Shaping a nanobody against a helix-turn-helix protein

The target is a helix-turn-helix protein from the Terrabacteria group, possibly one domain of a longer chain.

Target sequence: MLFGDYIRELRKARELTQDQLSNLTGIKKPYISRLENNHDNPPSEELLIRLAEALEVETYELILKAGKVPEDFKNLIIYDPEVYTFLVKKIKQSK

Starting nanobody: DVQLVESGGGLVQPGGSLRLSCAASESLSNIYNMAWYRQGPGEQRELVAVINRDLNTAYADSVKGRFTISRDNAKNMVYLLMSNLRPEDTAVYYCNRLARGPWGQGTQVTVSS

Here is the predicted structure of the unmutated complex.
Amino acid sequence: MLFGDYIRELRKARELTQDQLSNLTGIKKPYISRLENNHDNPPSEELLIRLAEALEVETYELILKAGKVPEDFKNLIIYDPEVYTFLVKKIKQSK
Amino acid sequence: DVQLVESGGGLVQPGGSLRLSCAASESLSNIYNMAWYRQGPGEQRELVAVINRDLNTAYADSVKGRFTISRDNAKNMVYLLMSNLRPEDTAVYYCNRLARGPWGQGTQVTVSS
């Protein structure tokens, strides 16, 4: 399932029109239309947070599903040695 | 789970006004979206209005300009102010989270002609 299809399905499950989602998120309706039709690059993290709140899905899961890494995750990787070590171990095991 | 209790329904003439209330069992500050739905006789339940934590709103086209949703997080209340009521607004009105939770008993609104 492409990311835009997932967003469209979530919106429909919440019984929202594109106009209503636009009003709740502050995201312009033409942008939502292109997003749902998989025409553009995935939204910024800021827009993904607004979408996740309006559609009531887990924020980190939506960001990851868009193919992006949340800023909080980047900070953990950079500053927490246990997270870094765990990830390096997993990468080595996959080789 | 949040318990939601609707009230404020009644019998009203066309063109009249009512204010519906929804009392929540816990703080609304932790709930992003609150919504009003309605179900008329023999109809499917439909979204009427939604308000998010930032107080942005959205409405069904059929009620836009006539209905106003609001929330008071300090009182754990959600309201629906209905103005210029029409016979087609006759329904049981439900308050709920946008993510579909347990439904309450609702409150009956009857617009007599």
């Amino acid at each position: 399932m492409l990311f835009g299809d997932y967003i469209r399905e979530l919106r429909k499950a919440r019984e929202l029109t594109q106009d209503q989602l636009s009003n709740l998120t502050g995201i312009k309706k033409p942008y939502i239309s292109r997003l749902e039709n998989n025409h553009d690059n995935p939204p910024s993290e800021e827009l993904l947070i607004r979408l996740a709140e309006a559609l009531e899905v887990e924020t980190y899961e939506l960001i990851l599903k868009a193919g992006k890494v949340p800023e909080d995750f980047k900070n953990l990787i950079i500053y927490d040695p246990e997270v870094y070590t765990f990830l390096v171990k997993k990468i080595k095991q996959s080789k | 789970d949040v318990q939601l209790v609707e009230s404020g329904g009644g019998l009203v003439q066309p063109g009249g006004s009512l204010r519906l209330s929804c009392a929540a069992s816990e703080s609304l500050s932790n709930i992003y979206n609150m919504a009003w739905y309605r179900q008329g006789p023999g109809e499917q339940r439909e979204l009427v209005a939604v308000i998010n934590r930032d107080l942005n709103t959205a409405y069904a086209d059929s009620v836009k300009g006539r209905f106003t949703i609001s929330r008071d997080n300090a009182k754990n209340m959600v309201y629906l102010l209905m103005s210029n009521l029409r016979p087609e607004d006759t329904a049981v009105y439900y308050c709920n989270r946008l993510a579909r939770g347990p439904w309450g008993q609702g409150t009956q609104v009857t617009v007599s002609s």

The site spans helical target residues, including Arg14, Gln20, Leu24, Glu53 and Ala54, and the loop residues Glu15, Leu16, Glu56 and Val57. Numbering is sequential along each chain and follows no antibody scheme.

The structures are models, and every binding effect is predicted from them, not measured. Each round makes replacements in the parent, the best nanobody so far, and is compared with it.

What does N33Y do in the binder's CDR1 loop?

Result: Computed binding goes down. Asn33 hydrogen-bonds to the backbone of target Glu53 and Ala54, and also to Glu56. With tyrosine, the model finds no reliable placement for the binder, suggesting that a ring cannot stand in for the compact amide.

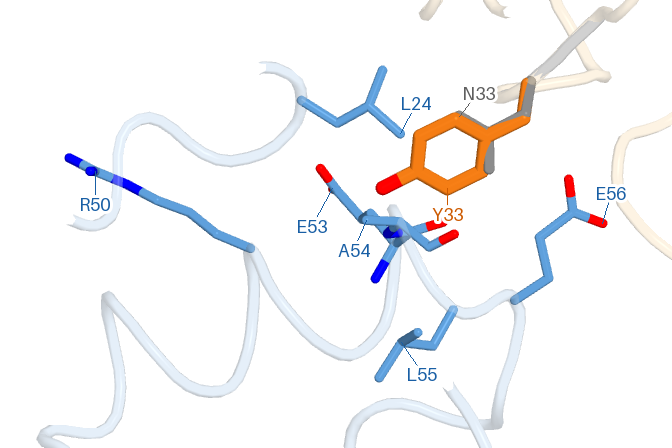
N33Y near target Glu53, Ala54 and Glu56, with the old side chain gray, the new one orange and target residues blue. Dashes in these pictures mark polar contacts in a single prediction; the text follows the consensus of the predictions, so the two can differ.

How does L98I fare in CDR3?

Result: This is a better predicted binder and becomes the parent. Leu98 rests against target Arg14 and Leu16, whereas Ile98 meets Arg14 and Glu56. Branching nearer the backbone may fit the nonpolar stems of these charged residues better.

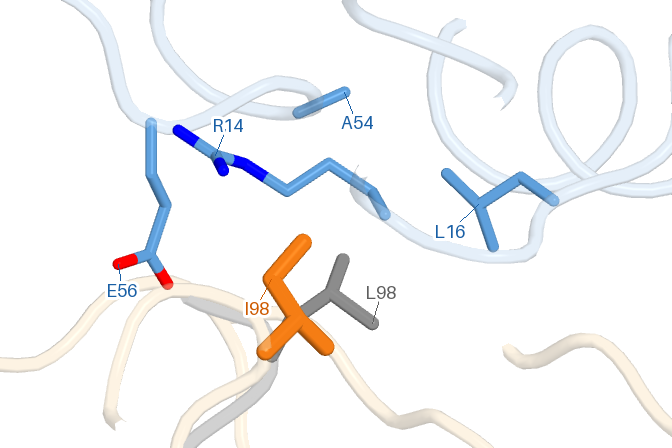
L98I with target Arg14, Leu16 and Glu56.

What follows from Y59N in CDR2?

Result: Computed binding falls, so Tyr59 stays. Both residues hydrogen-bond to target Gln20 through their own backbone, and the variant even loses a like-charge approach between binder Asp54 and target Glu53. The contacts do not explain the decline.

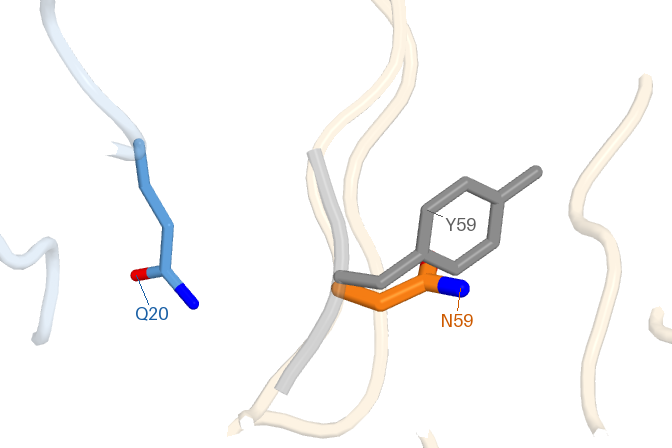
Y59N beside target Gln20.

What happens with R97K and A99I together in CDR3?

Result: The pair makes a far poorer predicted binder. In the parent, Arg97 grazes target Glu56 and Ala99 sits against it. The variant has no dependable pose. Branched isoleucine may crowd Glu56, but the two effects cannot be separated.

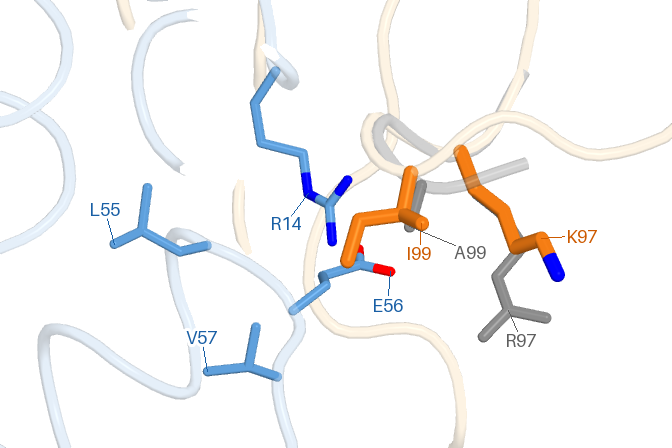
R97K and A99I near target Arg14 and Glu56.

How does CDR2 respond to N52D?

Result: Computed binding drops sharply. Asn52 hydrogen-bonds to the backbone of target Leu24, while the Asp52 variant lacks a convincing pose. Aspartate has a similar shape, so the likely problem is losing a hydrogen-bond donor and adding negative charge near an acidic surface.

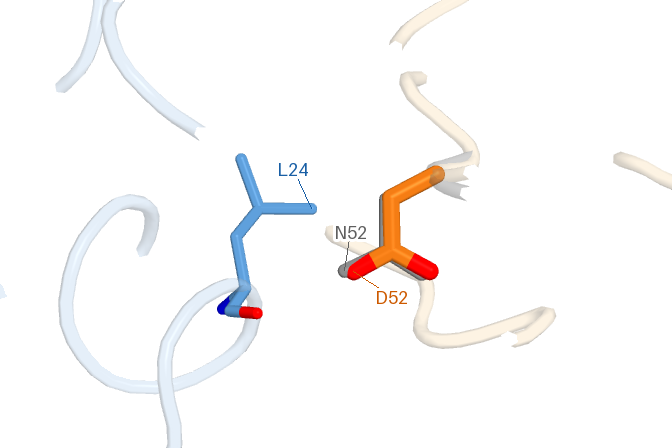
N52D beside target Leu24.

What about Y32D in CDR1 with A58Y in CDR2?

Result: Computed binding goes far down. The parent's Tyr32 leans on and hydrogen-bonds to target Glu53, and Ala58 nestles against Gln20 and Leu24. No trustworthy complex emerges for the variant. Aspartate could repel Glu53, or tyrosine could overfill the alanine's space.

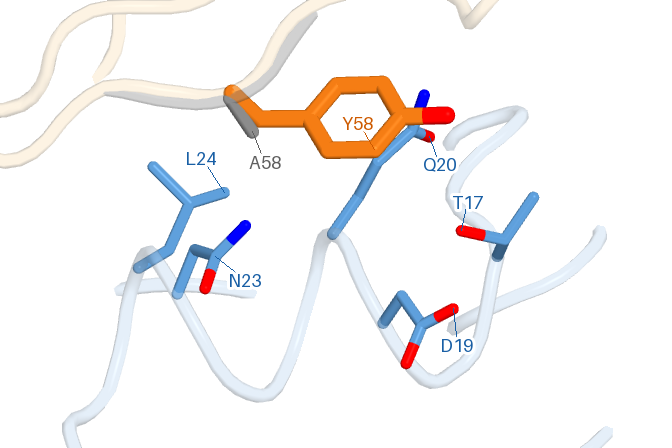
A58Y near target Gln20 and Leu24.

Where do A58G and I98L lead?

Result: They give a much poorer predicted binder, whose placement is uncertain. Ile98 had touched target Arg14 and Glu56. Leu98 merely restores the starting residue, which supported a pose, so suspicion falls on glycine's loss of the methyl group facing target Gln20 and Leu24.

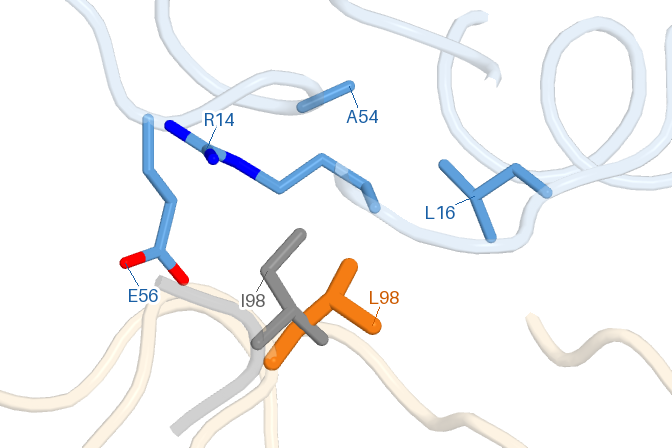
I98L with target Arg14, Leu16 and Glu56.

What does R100K do in CDR3?

Result: Computed binding goes up, and Lys100 is carried forward. Arg100 has no consistent target contact, but lysine forms a salt bridge with target Glu15. Both are positive, so lysine's shorter reach and smaller tip probably suit this geometry.

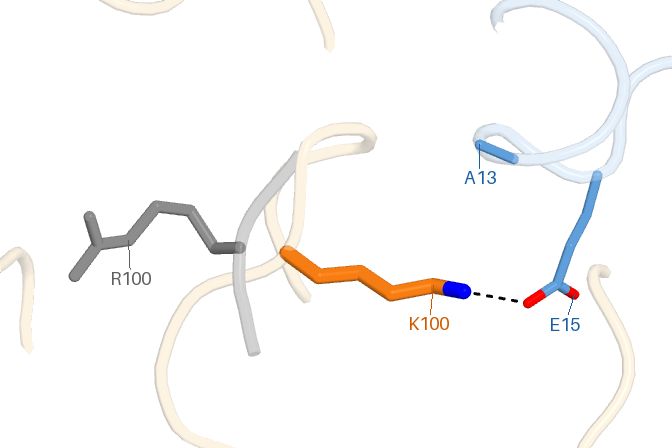
R100K near target Ala13 and Glu15.

How do N33W and A58H fare together?

Result: This variant is a far poorer predicted binder, with no reliable pose. Rings replace both the amide that bonds to target Glu53, Ala54 and Glu56 and the methyl against Gln20 and Leu24. Crowding is plausible at either spot.

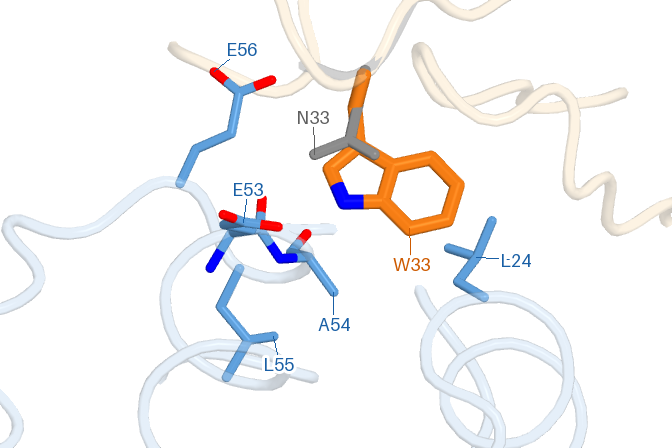
N33W among target Glu53, Ala54 and Glu56.

What comes of I31H and N33R in CDR1?

Result: Computed binding falls steeply, and the model cannot settle on a pose. Ile31 has no stable contact to lose, whereas Asn33 bonds to target Glu53, Ala54 and Glu56. Arginine matches the local acidity but may be too long, although His31 could also contribute.

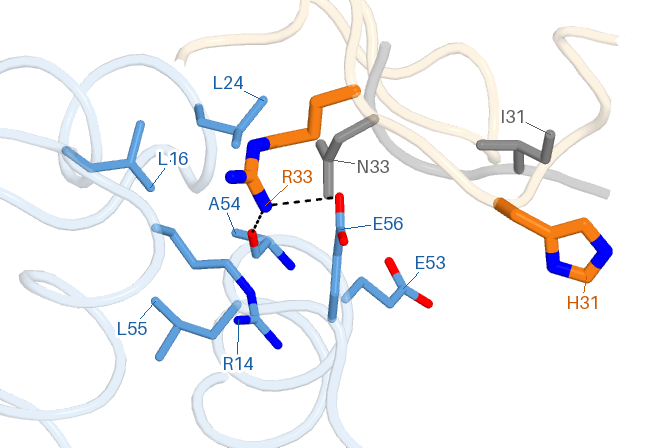
I31H and N33R near target Glu53, Ala54 and Glu56.

What is the effect of N56P in CDR2?

Result: It yields a much poorer predicted binder. Asn56 only brushes target Asn23 and Leu24 in this parent, yet the proline variant cannot be placed with confidence. Proline restricts the backbone, which may strain the loop in its present sequence.

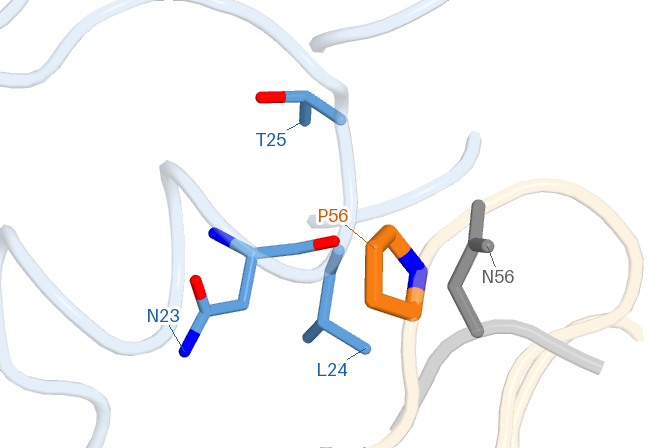
N56P beside target Asn23 and Leu24.

What do I98L and K100L do to CDR3?

Result: Computed binding declines heavily, leaving no dependable pose. Ile98 had lain against target Arg14, Leu16 and Glu56, and Lys100 had paired with Glu15. Leucine cannot make that salt bridge, and both earlier gains are removed at once.

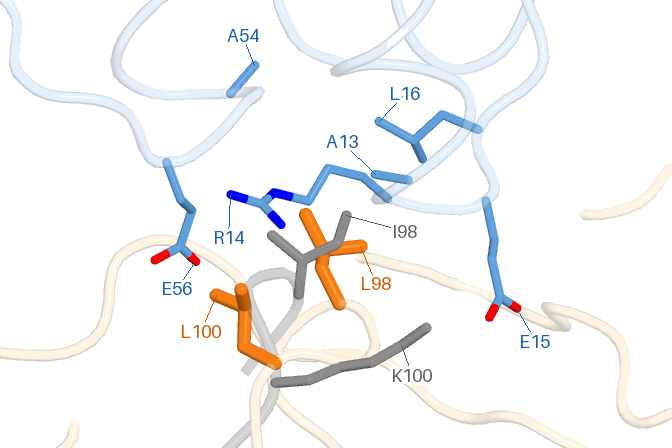
I98L and K100L near target Arg14, Glu15, Leu16 and Glu56.

How does Y32R in CDR1 combine with A99K in CDR3?

Result: Computed binding rises, making this the parent. Tyr32 simply rested on target Glu53. Arg32 forms a salt bridge with it, lies against Glu56 and hydrogen-bonds to the backbone of Ala52 and Val57. Lys99 keeps alanine's contact with Glu56 and reaches Arg14, despite their like charges, while binder Leu47 loses touch with Glu15. Arginine's new bonds look helpful, but neither replacement is tested alone.

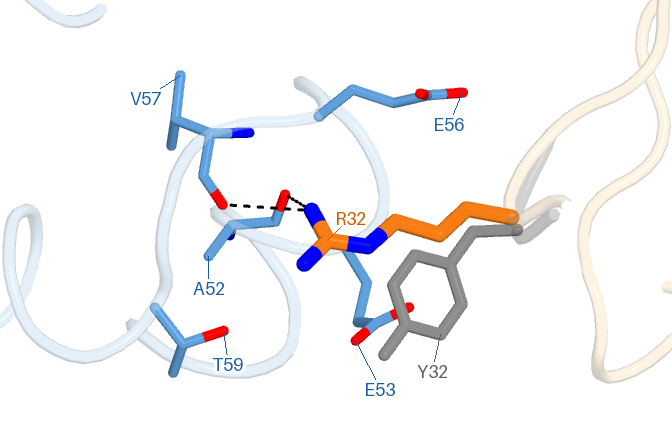
Y32R with target Ala52, Glu53, Glu56 and Val57.

What happens with K99Y?

Result: The variant is a far poorer predicted binder. Tyrosine removes the like-charge pairing with target Arg14, yet no convincing pose remains. The space by Arg14 and Glu56 may accept small alanine or flexible lysine more readily than a rigid ring.

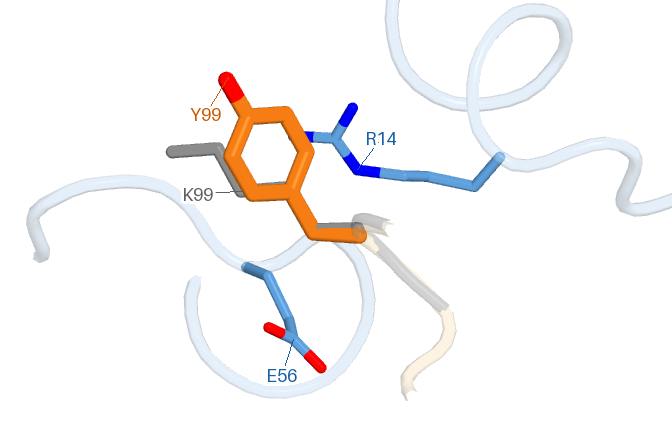
K99Y near target Arg14 and Glu56.

How do L55G and N56P fare in CDR2?

Result: Together they make a better predicted binder, and both are kept. Neither Leu55 nor Gly55 holds a target contact, and Pro56 lies against target Leu24 as Asn56 did. Binder Asn52 shifts its hydrogen bond from the Leu24 backbone to Glu53, and binder Asp54 approaches that same acid. Flexible glycine may let the loop accommodate proline, though this parent also differs at positions 32 and 99 from the one that first received N56P.

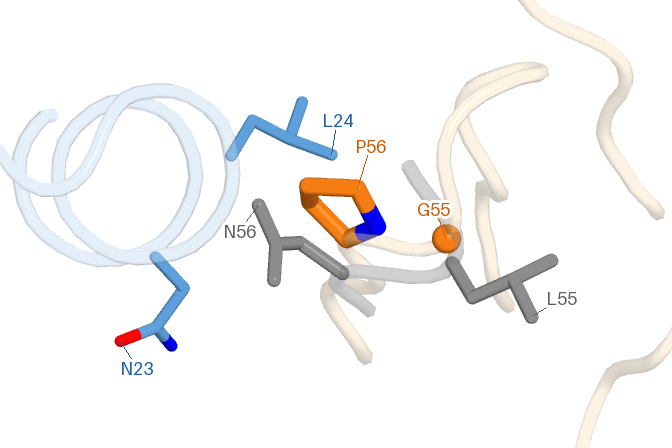
L55G and N56P near target Asn23 and Leu24.

What does N30S do in CDR1?

Result: Computed binding is essentially unchanged, so the parent stays. Neither small polar residue makes lasting contact with the target. Elsewhere, binder Arg97 loses its salt bridge to target Glu56 at no evident cost.

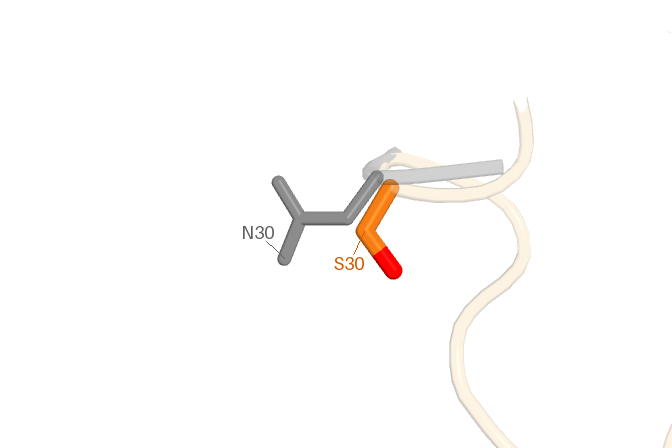
N30S, with no target residue close enough to be drawn.

What follows from N33D in CDR1 with D54S in CDR2?

Result: Computed binding goes down sharply, and the pose becomes unreliable. Ser54 removes a negative charge near target Glu53, but Asp33 adds one and cannot donate asparagine's side-chain hydrogen bonds to the backbone of Glu53 and Ala54. Asp33 is the likelier cause, though it is not isolated.

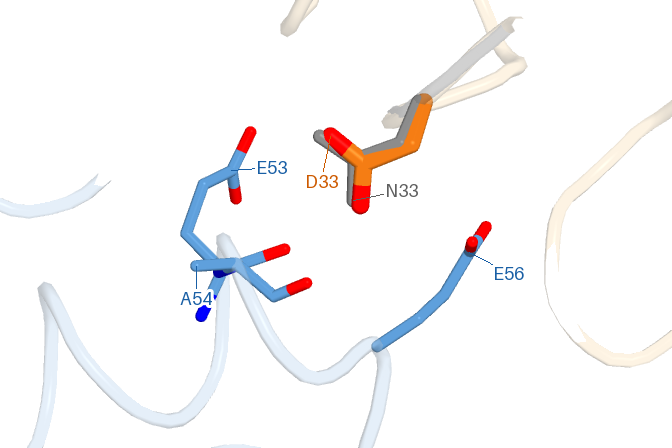
N33D near target Glu53, Ala54 and Glu56.

What do P56H and T57W do in CDR2?

Result: They produce a much poorer predicted binder. His56 still meets target Leu24, and Trp57, like threonine, only skims Asn23 and Leu24. Binder Asn52 returns from Glu53 to the Leu24 backbone, and Asp54 leaves Glu53. The loop seems to rearrange, but these contacts hardly explain so large a loss.

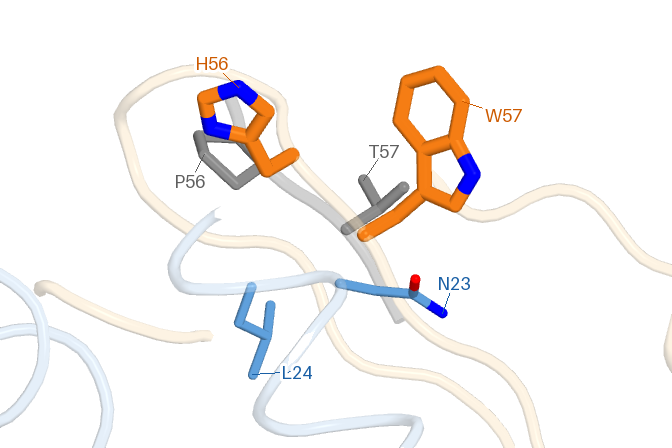
P56H and T57W beside target Asn23 and Leu24.

The best design overall carries Y32R, L55G, N56P, L98I, A99K and R100K. It is a far better predicted binder than the start, with a confidently modelled interface.

Final sequence: DVQLVESGGGLVQPGGSLRLSCAASESLSNIRNMAWYRQGPGEQRELVAVINRDGPTAYADSVKGRFTISRDNAKNMVYLLMSNLRPEDTAVYYCNRIKKGPWGQGTQVTVSS

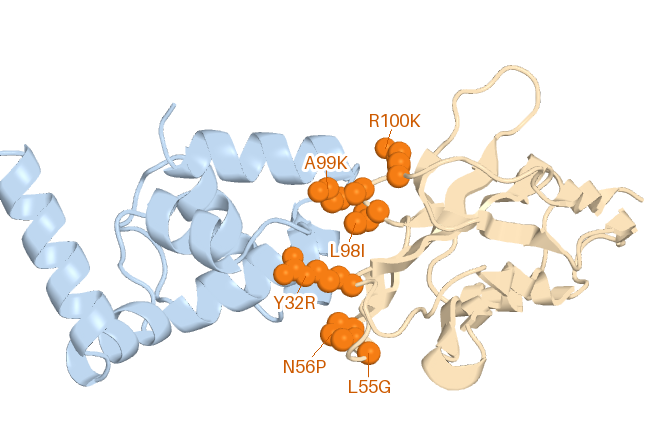
The whole final complex, with the target pale blue, the binder pale orange and side chains that differ from the start as orange spheres.

The predictions favor positive side chains that reach the target's acids. Binder Arg32 and Arg53 pair with target Glu53, Arg97 with Glu56, Lys100 with Glu15 and framework Lys64 with Asp19, although only position 100 shows a gain in isolation. Short amides are preferred at binder positions 33 and 52, where they hydrogen-bond to the target's Glu53 and Ala54 backbone and to Glu53, respectively.

Close packing appears to supply the rest. The models favor branched Ile98 and flexible Lys99 against target Arg14 and Glu56, and compact Val50, Pro56 and Ala58 around target Leu24, with the proline accompanied by Gly55. Tyr59 is worth retaining beside target Gln20. They argue against rings at binder positions 33 and 99 and aspartate at 52. Less certainly, since these come from paired replacements, they disfavor acids at 32 or 33, added bulk at 56 and 57, and anything larger or smaller than alanine at 58.